Engineer: The target is a bacterial HicA family toxin from a type II toxin-antitoxin system.

Target sequence: MNFREFIKILEAHGFELKRTVGSHRRYEGTVNGRIQLVIVAYHSLGDEIRPKNLGSMIRQSGLPKRVFR

Starting nanobody: QVQLVESGGGLVQAGGSLKVSCAASGRYFEYYSMAWFRQAPGKEREFVSGIDDLGRTKYADSVKGRFTISRDNTKNTVSLQMDSLKPEDTAVYYCAATLSDYTVLPDLSLYKYWGQGTQVTVSS

Analyst: All structures and binding changes here are computed predictions, not laboratory measurements.

Engineer: Numbering each chain sequentially, what does the nanobody mutant Thr103→Ser/Pro106→Gly/Leu108→Glu do?

Analyst: These CDR3 residues have no lasting contact with the target. Predicted binding is reduced. The mutant cannot be placed reliably, and contacts do not explain why.

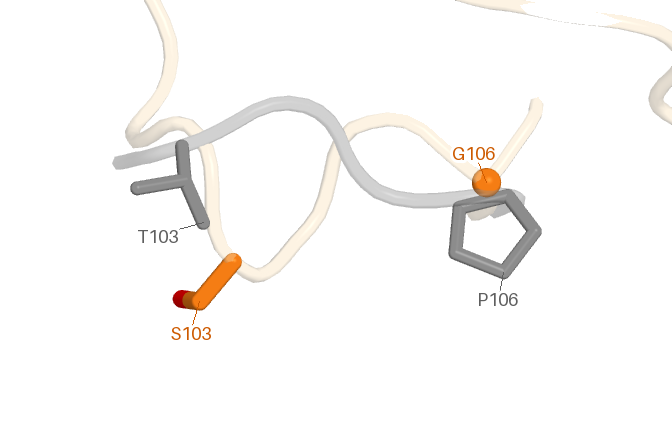
Thr103→Ser/Pro106→Gly overlaid on the baseline pose, with old side chains gray, new ones orange and target residues, when near enough to draw, blue. The close-ups each come from a single predicted structure, whose polar contacts are dashed; the text counts only contacts that most of the models share.

Engineer: What about Arg27→Tyr/Tyr31→Asp/Tyr113→Phe?

Analyst: In CDR1, Arg27 hydrogen-bonds to target Gln36, and Tyr31 rests against target Arg26, Leu37 and Ile39. In CDR3, Tyr113 grazes target Ile35. The mutant is expected to reduce affinity. No dependable complex emerges, plausibly because aspartate cannot replace a ring on that largely nonpolar patch, though the other replacements may contribute.

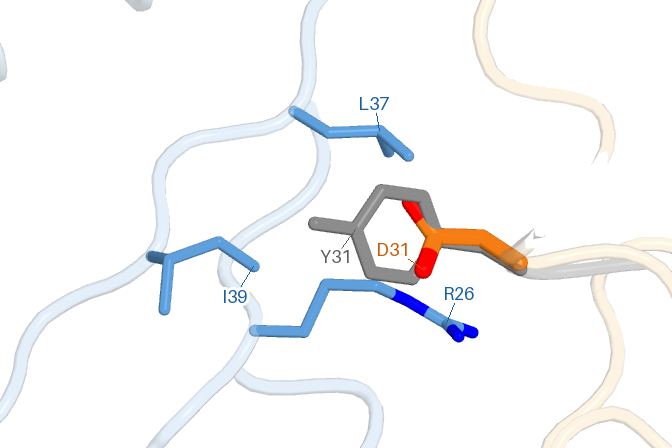
Tyr31→Asp overlaid on the baseline pose beside target Arg26, Leu37 and Ile39.

Engineer: And Tyr28→Arg/Tyr31→Asn/Ser100→Asp?

Analyst: CDR1's Tyr28 lies against target Gln36 and Leu37, hydrogen-bonding to the latter's backbone. Tyr31 covers the adjoining patch, and CDR3's Ser100 skims target Arg19 and Arg26. Predicted binding is reduced, with no reliable placement. Losing both rings is a likely cause.

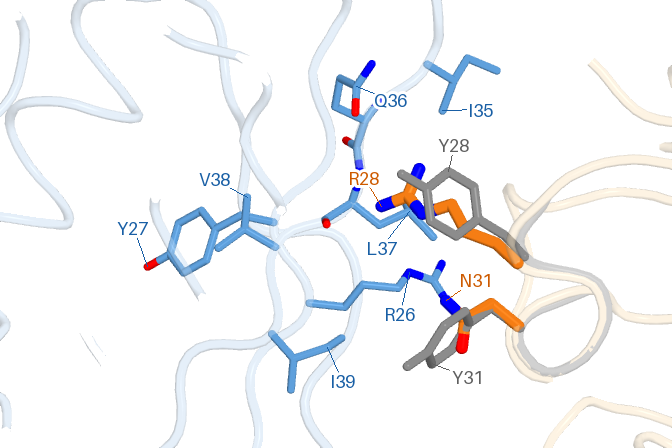
Tyr28→Arg/Tyr31→Asn overlaid near target Arg26, Gln36, Leu37 and Ile39.

Engineer: What does Thr98→Val do alone?

Analyst: Thr98, in CDR3, makes no consistent target contact. The replacement is expected to reduce affinity and leaves the binding mode uncertain, for reasons the contacts do not reveal.

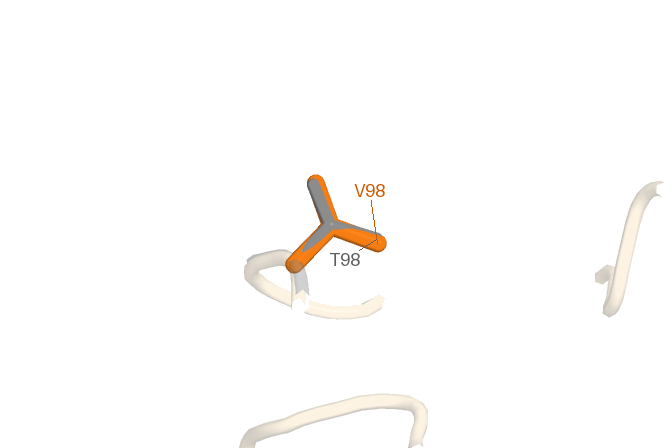
Thr98→Val overlaid on the baseline pose, with no target residue nearby.

Engineer: And Ser33→Thr/Thr98→Val/Tyr102→Gly?

Analyst: Only Tyr102, in CDR3, reaches the target, brushing its Arg19. Predicted binding is improved, and this becomes the baseline. Gly102 still brushes that arginine, while binder Ser100 gains a backbone hydrogen bond to target Arg26. Glycine may let the loop settle differently. Since Val98 alone is unfavorable, the gain seems to need at least one of its companions.

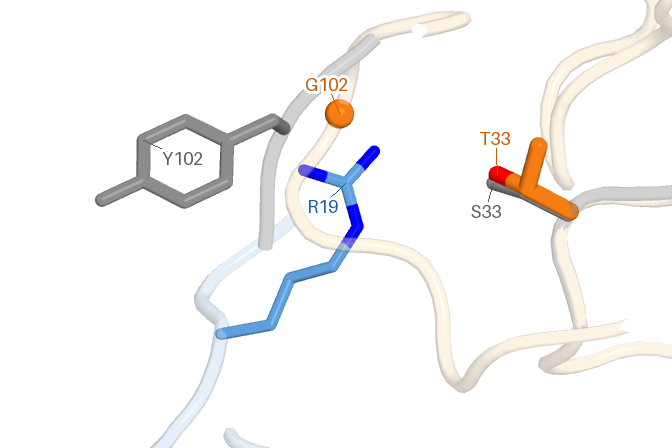
Tyr102→Gly/Ser33→Thr with target Arg19, the old binder overlaid on the new pose.

Engineer: What about Leu110→Lys?

Analyst: CDR3's Leu110 does not engage the target. The replacement is expected to enhance affinity and joins the baseline. Lysine finds no stable partner on the target either, so contacts leave the gain unexplained.

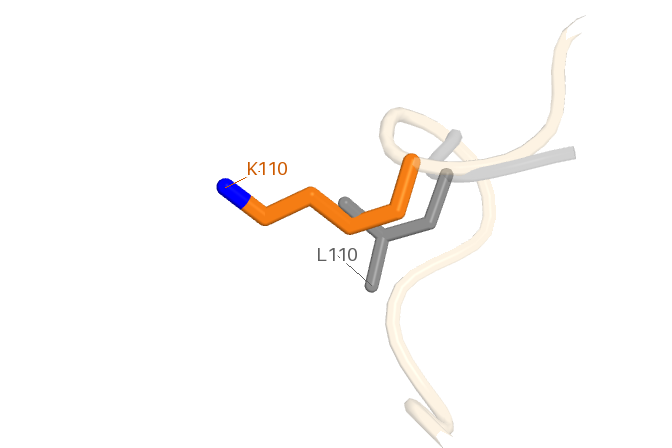
Leu110→Lys, with no target residue close enough to draw.

Engineer: How does Gly102→Leu fare?

Analyst: Gly102 lightly touches target Arg19. Predicted binding is greatly reduced, and no trustworthy complex forms. Together with the earlier move away from tyrosine, this suggests the loop favors smallness or flexibility here.

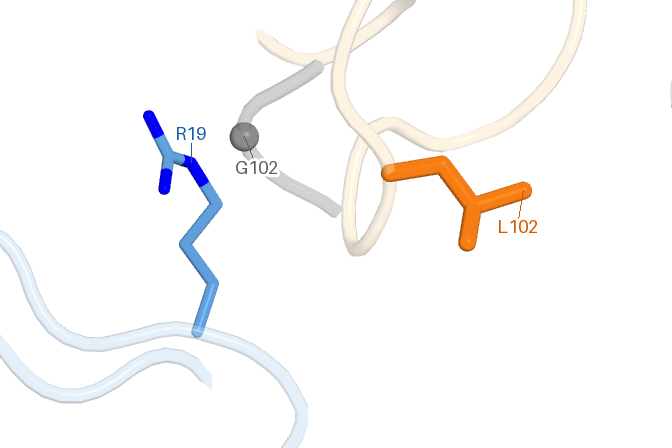
Gly102→Leu overlaid on the baseline pose beside target Arg19.

Engineer: And Ser100→Asn?

Analyst: Ser100 bonds through its backbone to target Arg26. Predicted binding is reduced. Asparagine keeps that hydrogen bond, so the cost may lie in accommodating a larger side chain.

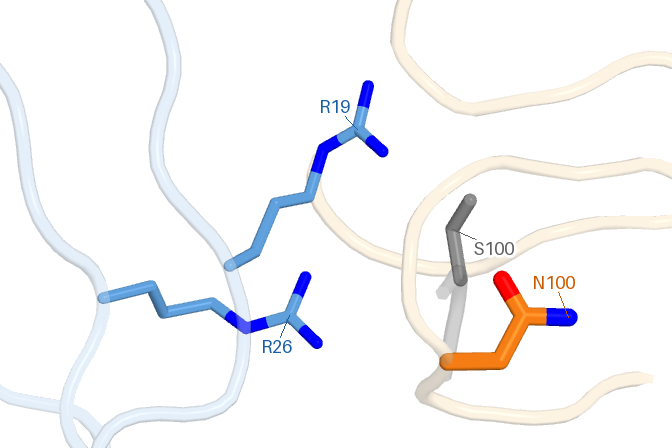
Ser100→Asn with target Arg19 and Arg26.

Engineer: What about Ser100→Tyr?

Analyst: The same backbone bond to target Arg26 is at stake. This mutant is expected to reduce affinity sharply. Tyr100 loses the bond and only grazes that arginine. Binder Asp53 gains a salt bridge to it, and binder Leu54 settles against target Arg19, but these apparently cannot offset a loop disturbed by bulk.

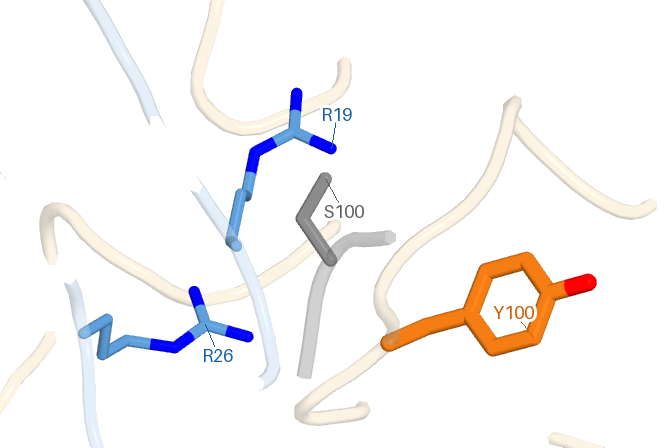
Ser100→Tyr with target Arg19 and Arg26.

Engineer: What happens with Arg27→Leu/Ser100→Trp/Asp101→Trp?

Analyst: In this baseline, Arg27 skims target Gln36, Ser100 bonds to target Arg26, and Asp101 brushes target Arg19. Predicted binding is greatly reduced, without a credible docking arrangement. Bulk at binder position 100 is again suspect, though not isolated here.

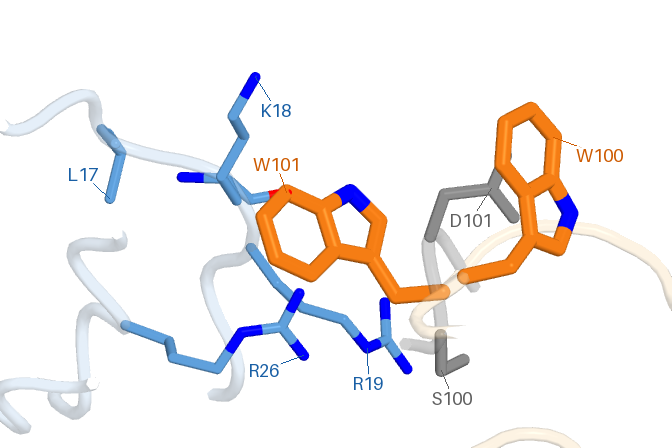
Ser100→Trp/Asp101→Trp overlaid near target Leu17, Lys18, Arg19 and Arg26.

Engineer: And Tyr31→Met/Leu99→Ser/Asp101→Asn?

Analyst: Tyr31 covers target Arg26, Leu37 and Ile39, CDR3's Leu99 presses on the same leucine, and Asp101 grazes target Arg19. The combination is expected to reduce affinity substantially. Placement becomes unreliable, perhaps because the hydrophobic cover over target Leu37 is thinned.

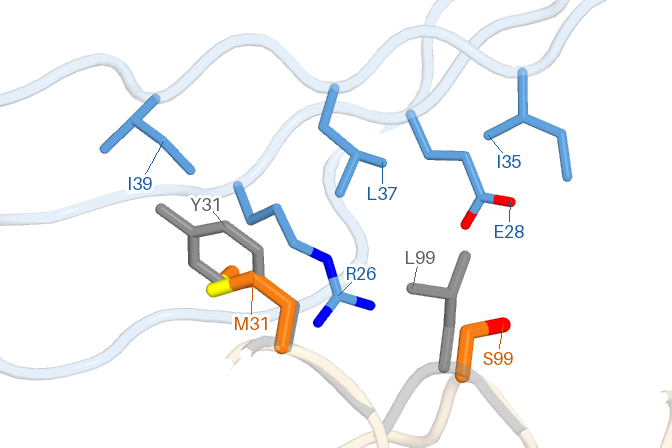
Tyr31→Met/Leu99→Ser overlaid near target Arg26, Ile35, Leu37 and Ile39.

Engineer: What does Asp53→Gln do?

Analyst: Asp53, in CDR2, forms a salt bridge with target Arg19. Predicted binding is greatly reduced, with no dependable complex. Glutamine is longer and neutral, so this single replacement suggests that the charge pairing matters.

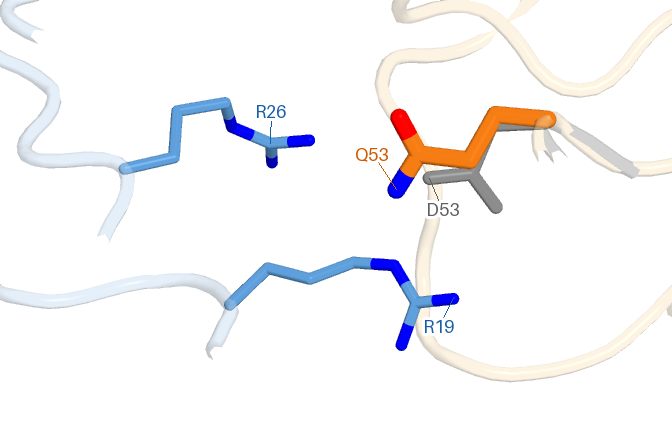
Asp53→Gln overlaid on the baseline pose beside target Arg19 and Arg26.

Engineer: How about Leu54→Phe/Leu99→Arg/Ser100→Asn?

Analyst: CDR2's Leu54 lightly touches target Arg19 and Val21, Leu99 meets target Leu37, and Ser100 bonds to target Arg26. Predicted binding is strongly reduced, and the binding mode is unresolved. Arginine probably suits a nonpolar spot near target Arg26 poorly, but Asn100 is also unfavorable by itself.

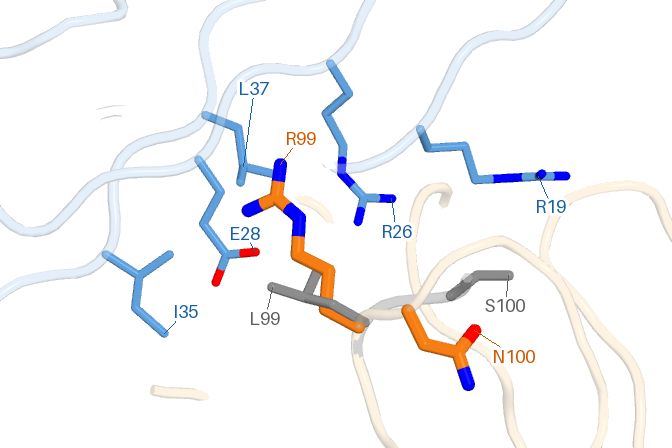
Leu99→Arg/Ser100→Asn overlaid near target Arg19, Arg26, Glu28 and Leu37.

Engineer: And Leu54→Ala/Leu99→Ile/Tyr113→Gln?

Analyst: The leucines make the contacts just described, and Tyr113 skims target Ile35. This mutant is expected to reduce affinity greatly. It has no reliable placement. Isoleucine branches nearer the backbone and may fit target Leu37 less well, although the other replacements also remove nonpolar surface.

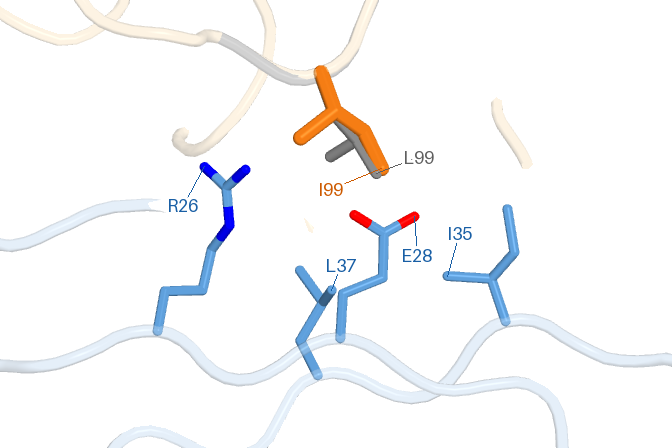
Leu99→Ile overlaid near target Arg26, Glu28, Ile35 and Leu37.

Engineer: What about Val104→Gly?

Analyst: Val104, in CDR3, has no persistent target contact. Predicted binding is improved, so Gly104 enters the baseline. It makes no lasting contact either, and extra loop freedom is only a possible explanation.

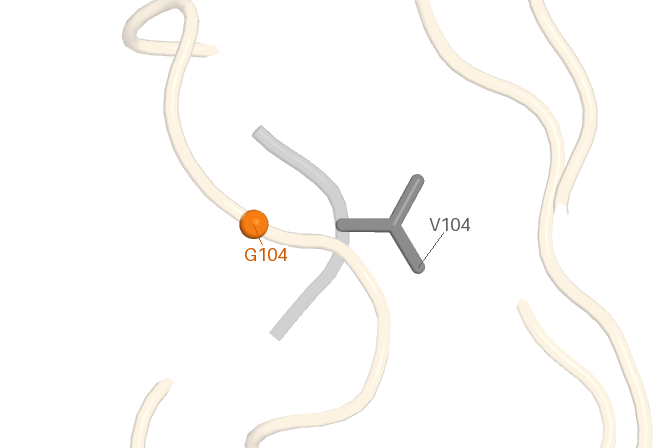
Val104→Gly, with no target residue nearby.

Engineer: How does Tyr28→His/Gly102→Asn/Tyr113→Arg fare?

Analyst: Tyr28 lies against target Gln36 and Leu37 and hydrogen-bonds to both, Gly102 brushes target Arg19, and Tyr113 grazes target Ile35. Predicted binding is greatly reduced. His28 keeps only the packing against target Leu37, and Arg113 loses touch. Asn102 leans on target Arg19 and hydrogen-bonds to it and to target Thr20's backbone, while binder Asp101's backbone also bonds to that arginine. These additions apparently cannot repay what is lost.

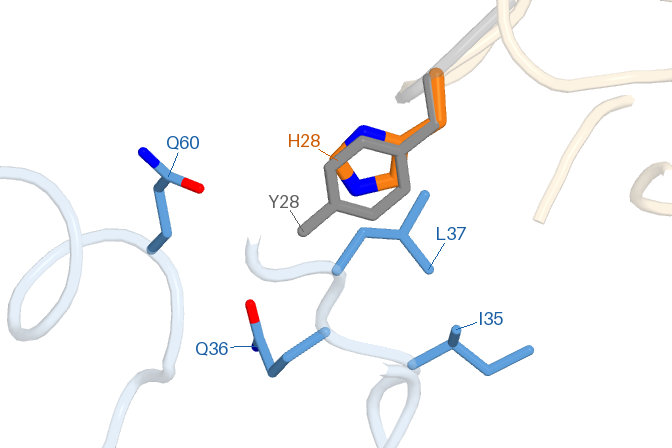
Tyr28→His with target Ile35, Gln36, Leu37 and Gln60.

Engineer: What does Ser100→Tyr do now that the baseline carries Gly104?

Analyst: Ser100 still has its backbone bond to target Arg26. The replacement is again expected to reduce affinity sharply. Tyrosine instead rests against and hydrogen-bonds to target Arg19, seemingly a poor exchange.

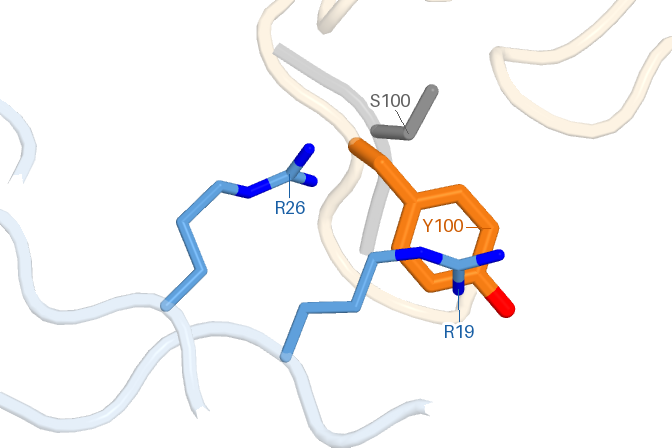
Ser100→Tyr beside target Arg19 and Arg26.

Engineer: And Arg56→Ser/Thr103→Ser/Pro106→Gly?

Analyst: CDR2's Arg56 holds a positive charge close to target Arg19, while the others have no regular target contact. Predicted binding is improved, and all three join the baseline. None of the new residues engages the target steadily, so relief of repulsion is a likely reason, though the CDR3 replacements may contribute.

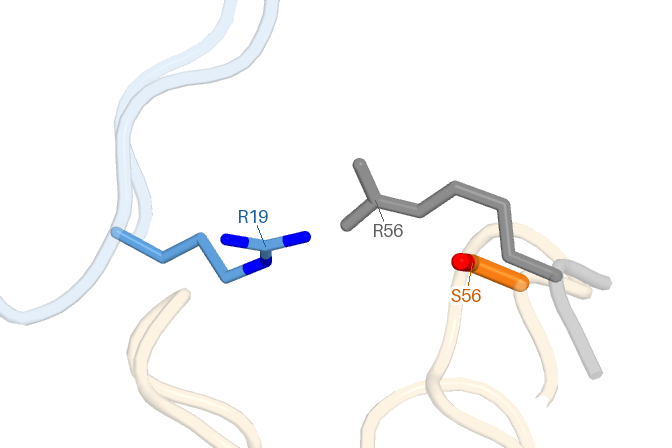
Arg56→Ser with target Arg19.

Engineer: What about Tyr28→Phe/Leu54→Phe/Asp101→Ser?

Analyst: Tyr28 lies against target Gln36 and Leu37, bonding to the latter's backbone. Leu54 meets target Val21, and Asp101 skims target Lys18 and Arg19. Predicted binding is greatly reduced. Phe54 and Ser101 preserve their predecessors' contacts, but Phe28 retains only the packing against target Leu37. That points to the missing tyrosine hydroxyl, without isolating it.

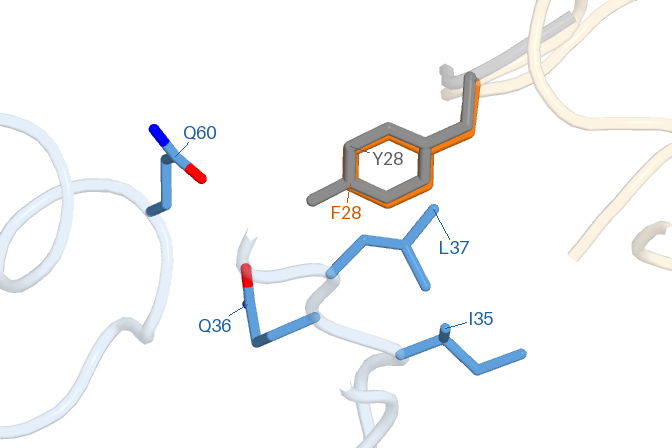
Tyr28→Phe with target Ile35, Gln36, Leu37 and Gln60.

Engineer: Which design is best overall?

Analyst: The baseline carrying Ser33→Thr/Arg56→Ser/Thr98→Val/Tyr102→Gly/Thr103→Ser/Val104→Gly/Pro106→Gly/Leu110→Lys. Its predicted binding is greatly improved over the start, and its interface is modelled with confidence.

Final sequence: QVQLVESGGGLVQAGGSLKVSCAASGRYFEYYTMAWFRQAPGKEREFVSGIDDLGSTKYADSVKGRFTISRDNTKNTVSLQMDSLKPEDTAVYYCAAVLSDGSGLGDLSKYKYWGQGTQVTVSS

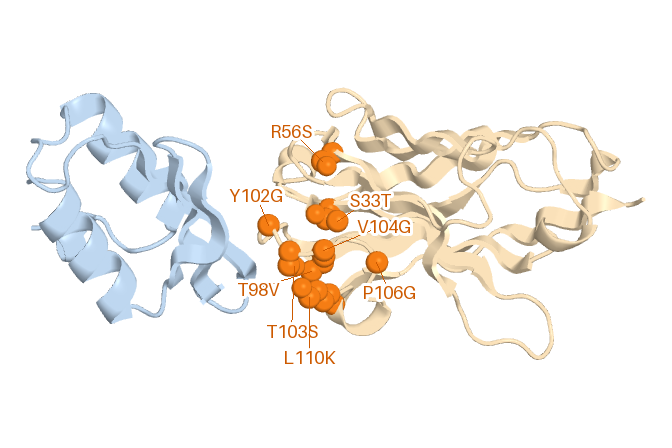
The final complex, with the target pale blue, the binder pale orange and side chains that differ from the start as orange spheres.

Engineer: What does this target want from a binder?

Analyst: The predictions favor aromatic and nonpolar cover around target Leu37, supplied by binder Tyr28, Tyr31 and Leu99, with Tyr28 also hydrogen-bonding to the target backbone. Binder Leu54 covers target Val21, and binder Arg27 bonds to target Ile35's backbone despite lying near the like-charged target Arg34.

Around the target's Arg19 and Arg26, they favor a negative binder Asp53 for the salt bridge to the former, a small Ser100 whose backbone bonds to the latter, and probably no positive charge at binder position 56. The predicted gains come from positions with little direct contact, including glycines in CDR3, while the main contact residues stay intact. The predictions argue against stripping the binder's Tyr28, Tyr31 or Leu99, neutralizing its Asp53, or enlarging its positions 100 and 102, even when a larger residue makes new contacts.